# Mutations in an antibody Fv directed at a bacterial Ig-fold protein

Target, a bacterial exo-beta-D-glucosaminidase Ig-fold domain-containing protein (possibly one domain of it): MKHSRLKSSYKMKIANGRCLVDVVLKNTSRLIAFFNQLQFLNAEMQPVRPSFYTDNFFSLMPGEVKTVTIETAERNLAGGLILRIKGWNVETVTRKLK

Starting antibody Fv: VH: QVQLQESGGGLVQPRGSLKLSCAASGFTFSDHSMNWVRQAPGKGLEWVARILNKEDNYATYYADSVRDRFTISRDDSQSMLYLQMNNLKTEDTGIYYCVRENNYDQLDYWGQGTTLTVSS VL: DIQLTQSPSSLAVSAGEKVTMNCKSSQNSLNSDDPGDPVAWYRQKPGQSPKLLIYWDDTRDSGVPDRFTGSGSGTDFTLTISSVQAEDLAVYYCKQRDEKDTFGGGTKLEIK

Predicted complex (target, then binder):
């Protein structure tokens, strides 16, 4: 299966004991990027709970740009907060948020 | 204990072909994306190709310098990684490393390398 | 495609001295506040295969001594060795992935 290409960026804001991350995703390919999941993980690569997503498990048309806001408790930054972007036909990416 | 053993390097004339192999052991090969990285004599590192794991349907990526000439492949049943190299050029000369990718998308284990020399 | 520019290309220091080396990315981001894609650092001792030292800009790989520190974001990244040891003689490479992997040209560290 041919893979689509997602370009991503993020901005993190901490206020009132909450961590808010705006993730911008762009499908820079000519293929649909199917069923993309964003997920917060801790340093042990386990899901961070609770975490609240404005959208998830979505597909992106060629050239489409989407912003997703993810919220969790500020305490979850301790030890590292990891964003994983995973989809059916895109390469999985992990990155440490800072 | 993780091990990666490259083989198949040698002396080849320009426009020739050669296939490199990498035997992997000590980990679940099918769970890992795999890469080839090369190093020309006295030069820096150059990433060549990547093949994703079984979960990601073995998708492949190539550096522009090798696209359409090189084919990365894998055989999970034998824990083998391959690089088929066609239409070889003198600039392809170097050490070729088999490289494992960990769960953090990092190139975390490197083989000892096998040497390719392309010369007339 | 990304280009990574490392500086200096080489340097020589005495054991116990602090060393800082730089990696600058040509990467364009989707917005000006983006920290950029993560950078990793590799060490290649003479005659050896590269070894991962730092990933996600500032996280040490297992077994890497704490004298190695990664820092930076956006387009400017650094590797610092706080007290250089004789065994740190090597070439150091930064790497960044944006679909393709790109390595910097390397910084050669020599011990006087």
């Amino acid at each position: 299966m041919k893979h689509s290409r997602l370009k991503s960026s993020y901005k993190m804001k901490i206020a009132n004991g909450r961590c808010l991350v705006d993730v911008v995703l762009k499908n820079t390919s000519r293929l649909i990027a199917f069923f993309n999941q964003l997920q917060f993980l801790n340093a042990e690569m386990q899901p961070v709970r609770p975490s609240f997503y404005t959208d998830n498990f979505f597909s992106l048309m060629p050239g489409e740009v989407k912003t997703v806001t993810i919220e969790t408790a500020e305490r979850n930054l301790a030890g590292g907060l990891i964003l994983r972007i995973k989809g059916w036909n895109v390469e999985t990416v992990t990155r440490k948020l800072k | 204990q993780v091990q990666l053993q490259e083989s198949g390097g040698g002396l080849v004339q320009p426009r020739g072909s050669l296939k490199l192999s990498c035997a992997a052991s000590g980990f679940t090969f099918s769970d890992h994306s795999m890469n080839w990285v090369r190093q020309a004599p006295g030069k820096g590192l150059e990433w060549v190709a990547r093949i994703l794991n079984k979960e990601d349907n073995y998708a492949t990526y190539y550096a522009d310098s090798v696209r359409d000439r090189f084919t990365i492949s894998r055989d999970d049943s034998q824990s083998m990684l391959y690089l088929q190299m066609n239409n070889l050029k003198t600039e392809d000369t170097g050490i070729y490393y088999c490289v494992r990718e960990n769960n953090y998308d990092q190139l975390d284990y490197w083989g000892q390398g096998t040497t390719l020399t392309v010369s007339s | 495609d990304i280009q990574l520019t490392q500086s200096p290309s080489s340097l020589a220091v005495s054991a116990g001295e602090k060393v800082t080396m730089n990696c600058k990315s040509s990467q364009n981001s989707l917005n000006s506040d983006d920290p950029g894609d993560p950078v990793a650092w590799y060490r290649q001792k003479p005659g050896q295969s590269p070894k991962l030292l730092i990933y996600w800009d500032d996280t040490r790989d297992s077994g890497v001594p704490d004298r190695f520190t990664g820092s930076g974001s956006g387009t400017d990244f650094t590797l610092t060795i706080s007290s250089v040891q004789a065994e740190d003689l090597a070439v150091y490479y930064c790497k960044q992935r944006d679909e393709k992997d790109t390595f910097g040209g390397g910084t050669k560290l020599e011990i006087k």

The site consists of strands and adjoining loops rich in basic residues. Acidic side chains in the light chain pair with target Arg5, Lys7, Lys11, Arg95, Lys96 and Lys98, while the heavy chain mainly covers target His3 and the stretch from Lys86 to Thr94. Antibody residues are marked heavy or light and numbered sequentially along each chain.

All structures and effects on binding described here are computed predictions, not measurements. Each candidate is built on and compared with the baseline, the best design up to that point.

## Light Gly36→Pro

The predicted effect of light Gly36→Pro is negative. This CDR-L1 position keeps its backbone hydrogen bond to target Arg95, but light Asp33 stops packing against target Lys11 and light Asp34 loses its salt bridge to target Arg95. Proline allows fewer backbone conformations than glycine and may distort the loop. The starting design remains the baseline.

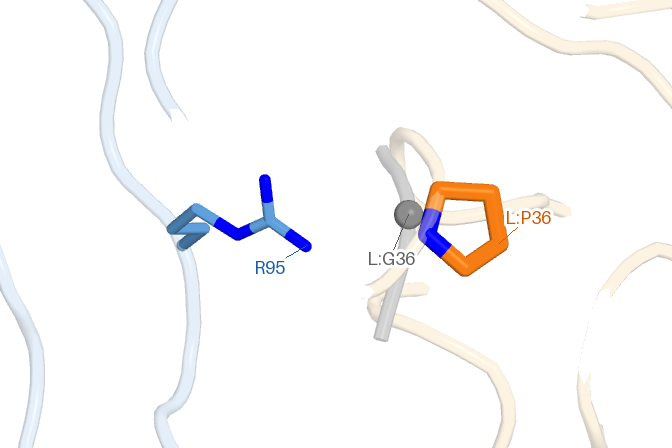
Light Gly36→Pro beside target Arg95, with the old residue in gray, the new one in orange and the target in blue. These views use one predicted model apiece and draw its polar contacts as dashes; some don't hold up in repeat predictions, and the text doesn't count them.

## Heavy Asn57→His and light Leu30→Gly

With heavy Asn57→His and light Leu30→Gly, predicted affinity is much lower. In CDR-L1, the leucine lies across target Lys7, Ser8, Ser9, Val24 and Lys26, whereas glycine holds no stable contact. In CDR-H2, the asparagine only grazes target Trp88, and histidine is similarly loose against target Met1, His3 and Trp88. Light Asp37 and Pro38 also lose their hold on target Arg95. Removal of the leucine's nonpolar surface is the likelier cause, although the pair does not isolate it. Neither mutation is kept.

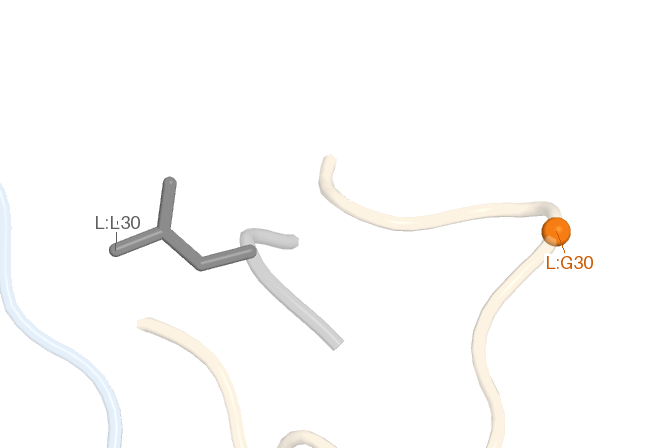
Light Leu30→Gly, with the old binder superposed on the new pose and no target residue near enough to draw.

## Light Pro38→Leu

Light Pro38→Leu has a strongly negative predicted effect. The CDR-L1 proline rests against target Arg95, and with leucine the antibody cannot be placed reliably, so its new contacts are unknown. The ring may shape the loop in a way that a flexible nonpolar side chain cannot. The baseline is unchanged.

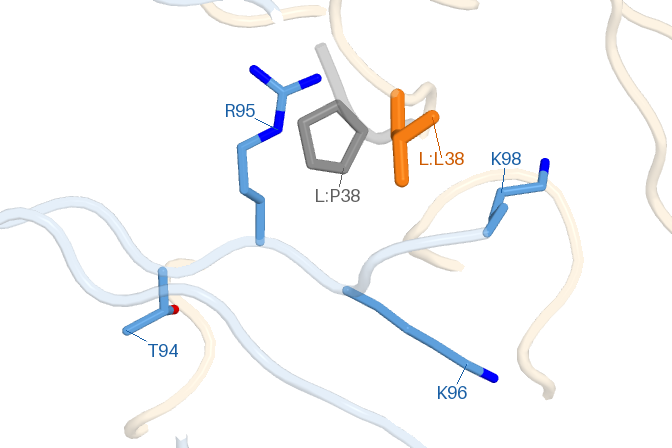
Light Pro38→Leu with target Thr94, Arg95, Lys96 and Lys98.

## Heavy Asp105→Gly and light Asp98→Ala

Combining heavy Asp105→Gly with light Asp98→Ala gives far lower predicted affinity. Heavy Asp105, in CDR-H3, packs against target Val93 and hydrogen-bonds to both the backbone and side chain of target Thr94. Light Asp98, in CDR-L3, forms salt bridges with target Arg5 and Lys7. Neither replacement maintains a contact, and light Asp34 also separates from target Arg95. Losing two well-matched carboxylates plausibly explains the result, and the candidate is discarded.

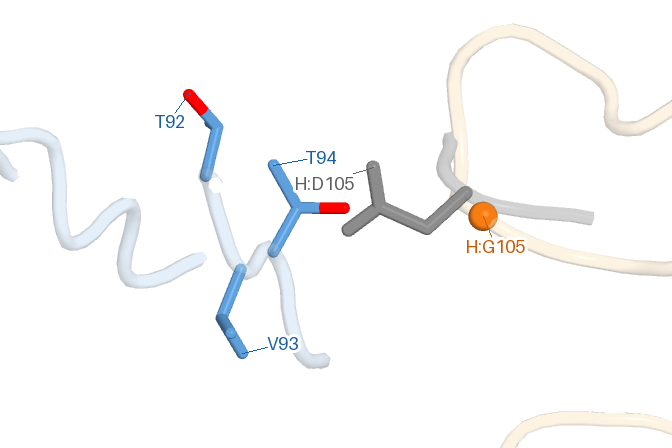
Heavy Asp105→Gly with target Thr92, Val93 and Thr94.

## Light Thr59→Asn

For light Thr59→Asn, the predicted effect is strongly negative. The CDR-L2 threonine hydrogen-bonds to target Lys96, while the mutant has no dependable pose. Asparagine can also form hydrogen bonds, so the contacts do not explain a loss this large. Threonine stays.

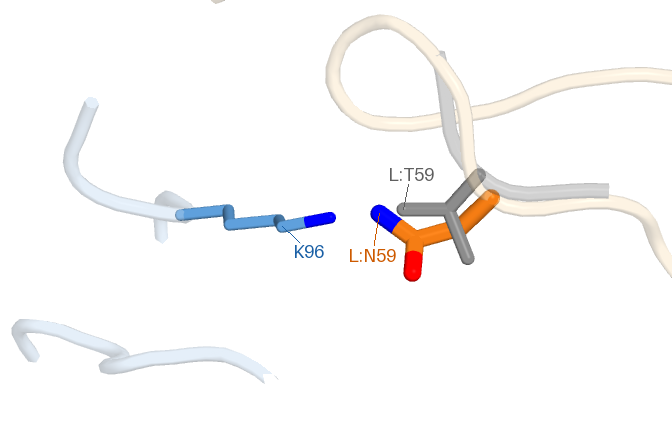
Light Thr59→Asn near target Lys96, with the candidate superposed on the baseline pose.

## Heavy Asp105→Glu and light Pro38→Arg

Heavy Asp105→Glu together with light Pro38→Arg makes predicted affinity much lower. The original residues engage target Val93 and Thr94 from the heavy chain and target Arg95 from the light chain, but the new complex is too uncertain to interpret. Because leucine at light position 38 is damaging alone, loss of the proline is a reasonable suspect. Arginine would also bring a positive charge toward target Arg95. The pair is not adopted.

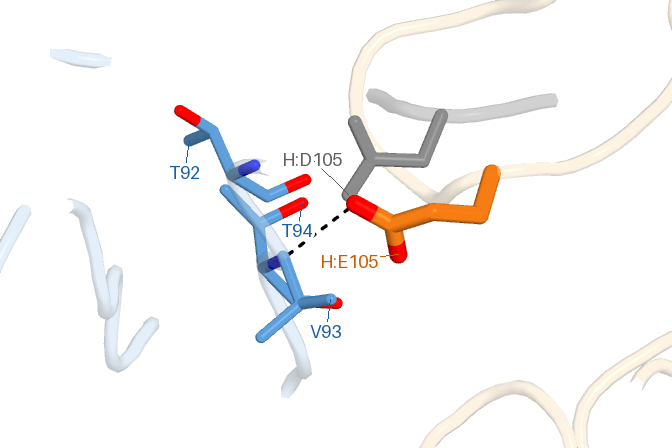
Heavy Asp105→Glu beside target Thr92, Val93 and Thr94.

## Heavy Asn103→Glu and heavy Asp105→Gly

The CDR-H3 mutations heavy Asn103→Glu and Asp105→Gly have a negative predicted effect. Heavy position 103 only skims target Met45 and Thr94 with either side chain. Glycine gives up the aspartate's packing on target Val93 and its hydrogen bonds to target Thr94, and light Pro38 leaves target Arg95. Heavy Asp56 gains hydrogen bonds to target Thr92, apparently too little to compensate. The baseline stands.

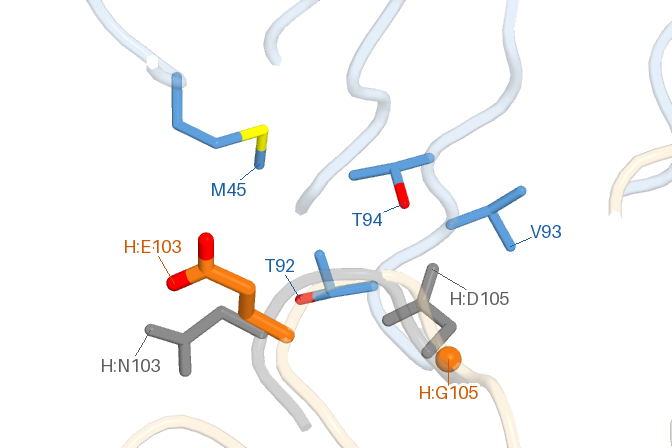
Heavy Asn103→Glu and Asp105→Gly with target Met45, Thr92, Val93 and Thr94.

## Heavy Leu52→Val

With heavy Leu52→Val, predicted affinity is lower. Both side chains pack against target Glu91 from CDR-H2, and heavy Asp56 even gains hydrogen bonds to target Thr92. The contacts offer no clear explanation, though the shorter, branched valine may fit less closely. Leucine is retained.

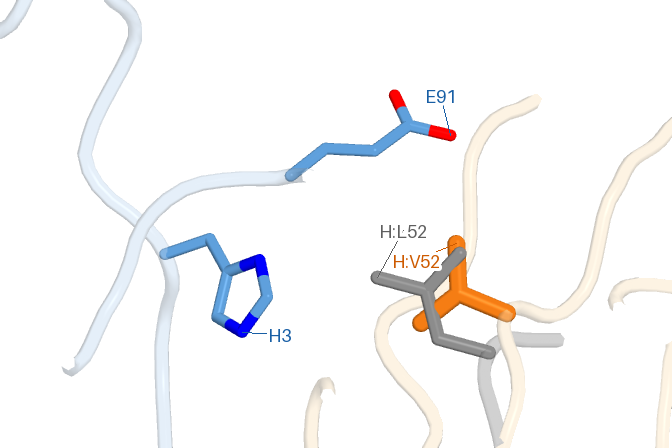
Heavy Leu52→Val with target His3 and Glu91.

## Light Gln27→His and light Asp98→Asn

The predicted effect of light Gln27→His with light Asp98→Asn is strongly negative. The CDR-L1 glutamine makes only marginal contact with target Lys7, whereas the aspartate pairs with target Arg5 and Lys7. No reliable pose emerges for the mutant. Asparagine preserves the aspartate's size but not its charge, suggesting that charge matters here, although the histidine may contribute. Both mutations are dropped.

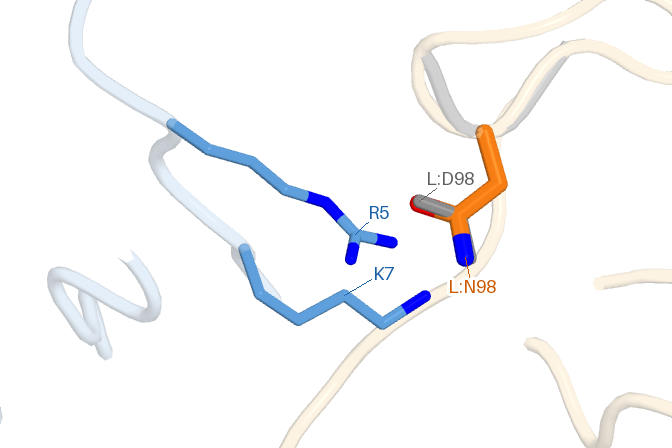
Light Asp98→Asn near target Arg5 and Lys7, with the candidate overlaid on the baseline pose.

## Light Asp57→Glu and light Glu99→Trp

Light Asp57→Glu and Glu99→Trp together lower predicted affinity. In CDR-L2, the salt bridge to target Lys98 fades to a glancing contact despite the conserved charge. In CDR-L3, tryptophan still lies against target Arg5 but cannot replace the glutamate's salt bridge, and light Asp98 loses its own bridge to that arginine. New packing of light Asn31 on target Ser9 seems not to offset the lost ion pairs. The candidate is set aside.

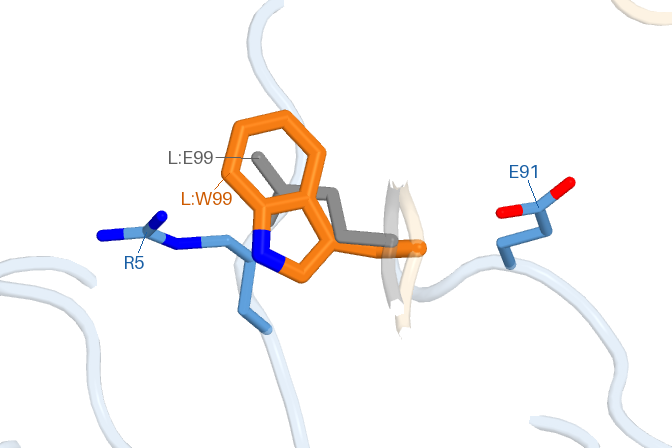
Light Glu99→Trp with target Arg5 and Glu91.

## Light Pro35→Glu and light Arg97→Gln

For light Pro35→Glu with light Arg97→Gln, predicted affinity is far lower. In the baseline, the CDR-L1 proline sits against target Tyr10, and the CDR-L3 arginine pairs with target Glu91, an acid in an otherwise largely basic site. The mutant's placement is uncertain. Altered loop shape, the missing positive charge or both could be responsible, and neither mutation is carried forward.

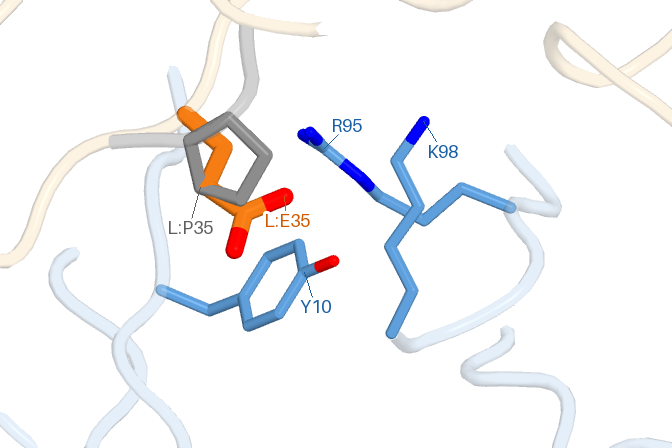
Light Pro35→Glu with target Tyr10, Arg95 and Lys98, the candidate superposed on the baseline pose.

## Heavy Arg50→Leu and heavy Glu101→Gly

Heavy Arg50→Leu with heavy Glu101→Gly has a negative predicted effect. The CDR-H2 arginine forms a salt bridge with target Glu91, while the CDR-H3 glutamate places a like charge near it. Glycine removes that apparent repulsion, but leucine scarcely reaches the target acid. The antibody shifts, separating heavy Tyr61 from target Glu91, heavy Tyr104 from target Met45 and heavy Asp105 from the backbone of target Thr94. These losses seem to outweigh any relief, and the baseline is kept.

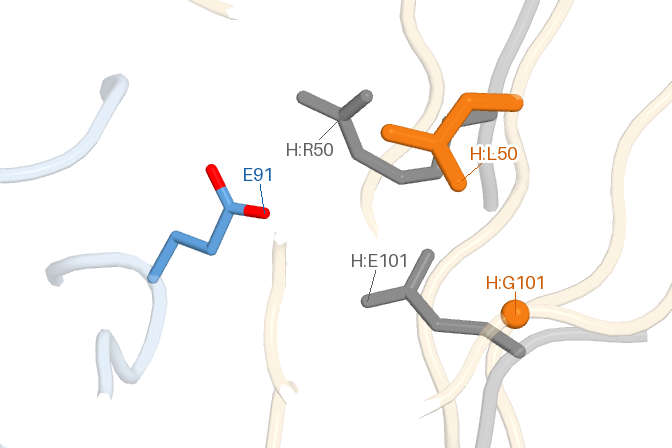
Heavy Arg50→Leu and Glu101→Gly around target Glu91.

## Light Leu30→Ala and light Asp58→Asn

With light Leu30→Ala and Asp58→Asn, the predicted effect is strongly negative. Alanine lacks most of the surface that leucine lays over target Lys7 to Ser9, Val24 and Lys26. Asparagine lacks the charge with which the CDR-L2 aspartate engages target Lys96. Either loss could matter, but the pose is too doubtful to show new contacts. The starting design is still the baseline.

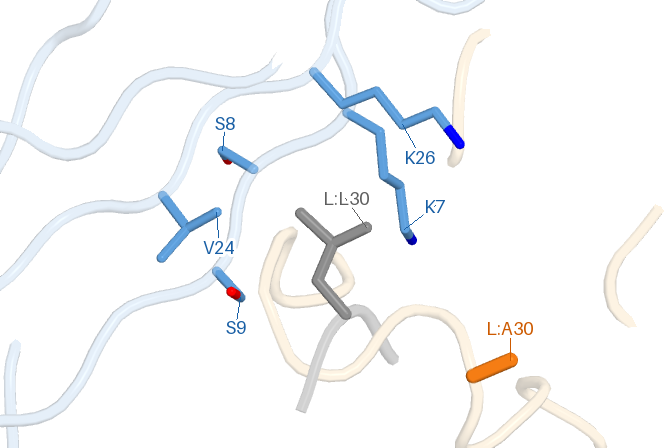
Light Leu30→Ala with target Lys7, Ser8, Ser9, Val24 and Lys26, the candidate overlaid on the baseline pose.

## Heavy Asn57→His and heavy Asp105→Glu

With heavy Asn57→His and heavy Asp105→Glu, predicted affinity is higher. Where asparagine only brushes target Trp88, histidine hydrogen-bonds to its backbone and packs against target Met1. Glutamate, one methylene longer than aspartate, preserves the hydrogen bonds to target Thr94 and extends its packing from target Val93 to Thr92 and Thr94. Light Trp56 also gains packing on target Thr94 and a hydrogen bond to its backbone, although light Asp34 loses its salt bridge to target Arg95.

Each mutation appears above in an unfavorable pair, which suggests that the light-chain partners drive those losses. Neither is tested alone, so the gain belongs to the combination, which becomes the baseline.

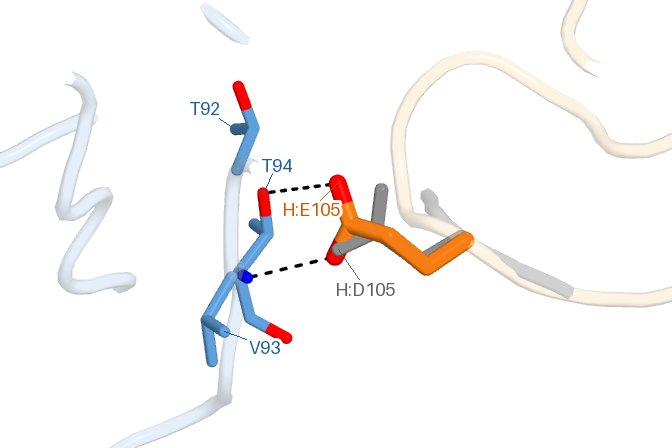
Heavy Asp105→Glu with target Thr92, Val93 and Thr94.

## Heavy Asp56→Gln

The predicted effect of heavy Asp56→Gln is positive. This CDR-H2 residue keeps its backbone hydrogen bond to target His3 and adds a bond to the backbone of target Thr92. Glutamine is longer than aspartate and can donate hydrogen bonds, which may suit an exposed backbone carbonyl. Aspartate also reaches target Thr92 in two unfavorable candidates, so that contact alone does not guarantee a gain. The mutation joins the baseline.

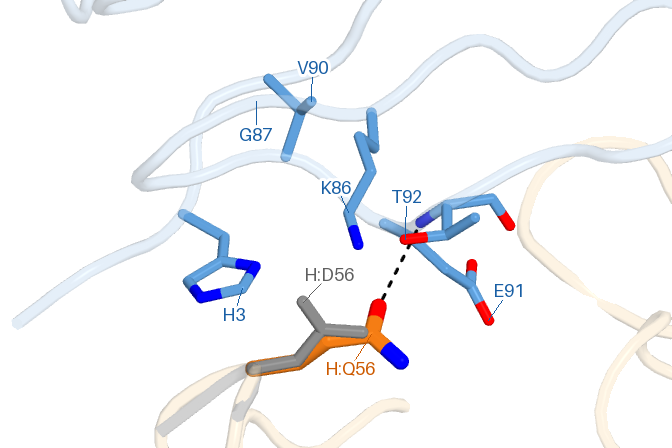
Heavy Asp56→Gln with target His3, Lys86, Gly87, Val90, Glu91 and Thr92.

## Heavy Leu52→Tyr and heavy Glu105→Phe

Heavy Leu52→Tyr with heavy Glu105→Phe gives much lower predicted affinity. The antibody moves on the target, so that tyrosine meets target Lys11 instead of Glu91. Phenylalanine leaves the target Thr92 to Thr94 segment for target Ser9, Tyr10, Lys11 and Val24. Heavy Tyr61 and Tyr104 lose their packing on target Glu91 and Thr94, respectively. The rings may be too bulky for the original arrangement, and phenylalanine cannot reproduce the carboxylate's hydrogen bonds. Neither is kept.

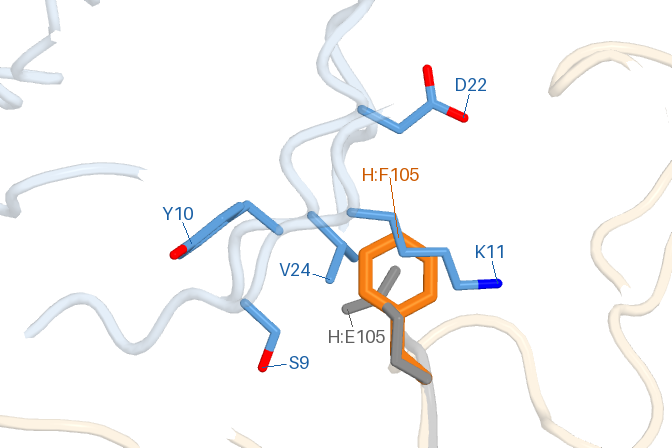
Heavy Glu105→Phe with target Ser9, Tyr10, Lys11, Asp22 and Val24, the old binder superposed on the new pose.

## Final design: heavy Asp56→Gln, Asn57→His and Asp105→Glu

The best design carries these three heavy-chain mutations and the original light chain. Its predicted affinity is much higher than that of the starting design, and its interface is modelled with confidence.

Final sequence: VH: QVQLQESGGGLVQPRGSLKLSCAASGFTFSDHSMNWVRQAPGKGLEWVARILNKEQHYATYYADSVRDRFTISRDDSQSMLYLQMNNLKTEDTGIYYCVRENNYEQLDYWGQGTTLTVSS VL: DIQLTQSPSSLAVSAGEKVTMNCKSSQNSLNSDDPGDPVAWYRQKPGQSPKLLIYWDDTRDSGVPDRFTGSGSGTDFTLTISSVQAEDLAVYYCKQRDEKDTFGGGTKLEIK

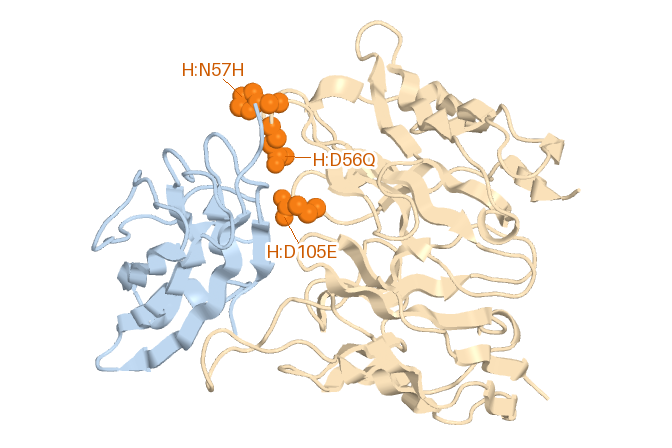
The whole final complex, with the target in pale blue, the binder in pale orange and the side chains that differ from the start as orange spheres.

## What the predictions favor at this site

The predictions favor an acidic light chain against the target's basic surface. Light Asp33, Asp37, Asp57 and Asp58 pair with target Lys11, Arg95, Lys98 and Lys96, respectively. Light Asp98 and Glu99 share target Arg5, and the aspartate also reaches target Lys7. Target Glu91 calls for the opposite charge, supplied by heavy Arg50 and light Arg97. Support for these pairings comes from the modelled contacts and from double mutations, so their individual weights are unknown.

Along target Trp88 to Thr94, the favored side chains are polar and long enough to reach the backbone: glutamine at heavy 56, and histidine at heavy 57 together with glutamate at heavy 105. Single mutations support keeping heavy Leu52 and light Gly36, Pro38 and Thr59, while paired ones suggest that light position 30 needs a sizable nonpolar side chain such as leucine.

The predictions argue against neutralizing salt-bridge partners, trimming well-packed side chains to glycine or alanine, adding or removing proline at the tested CDR-L1 positions, and placing aromatic rings at heavy 52 and 105 together.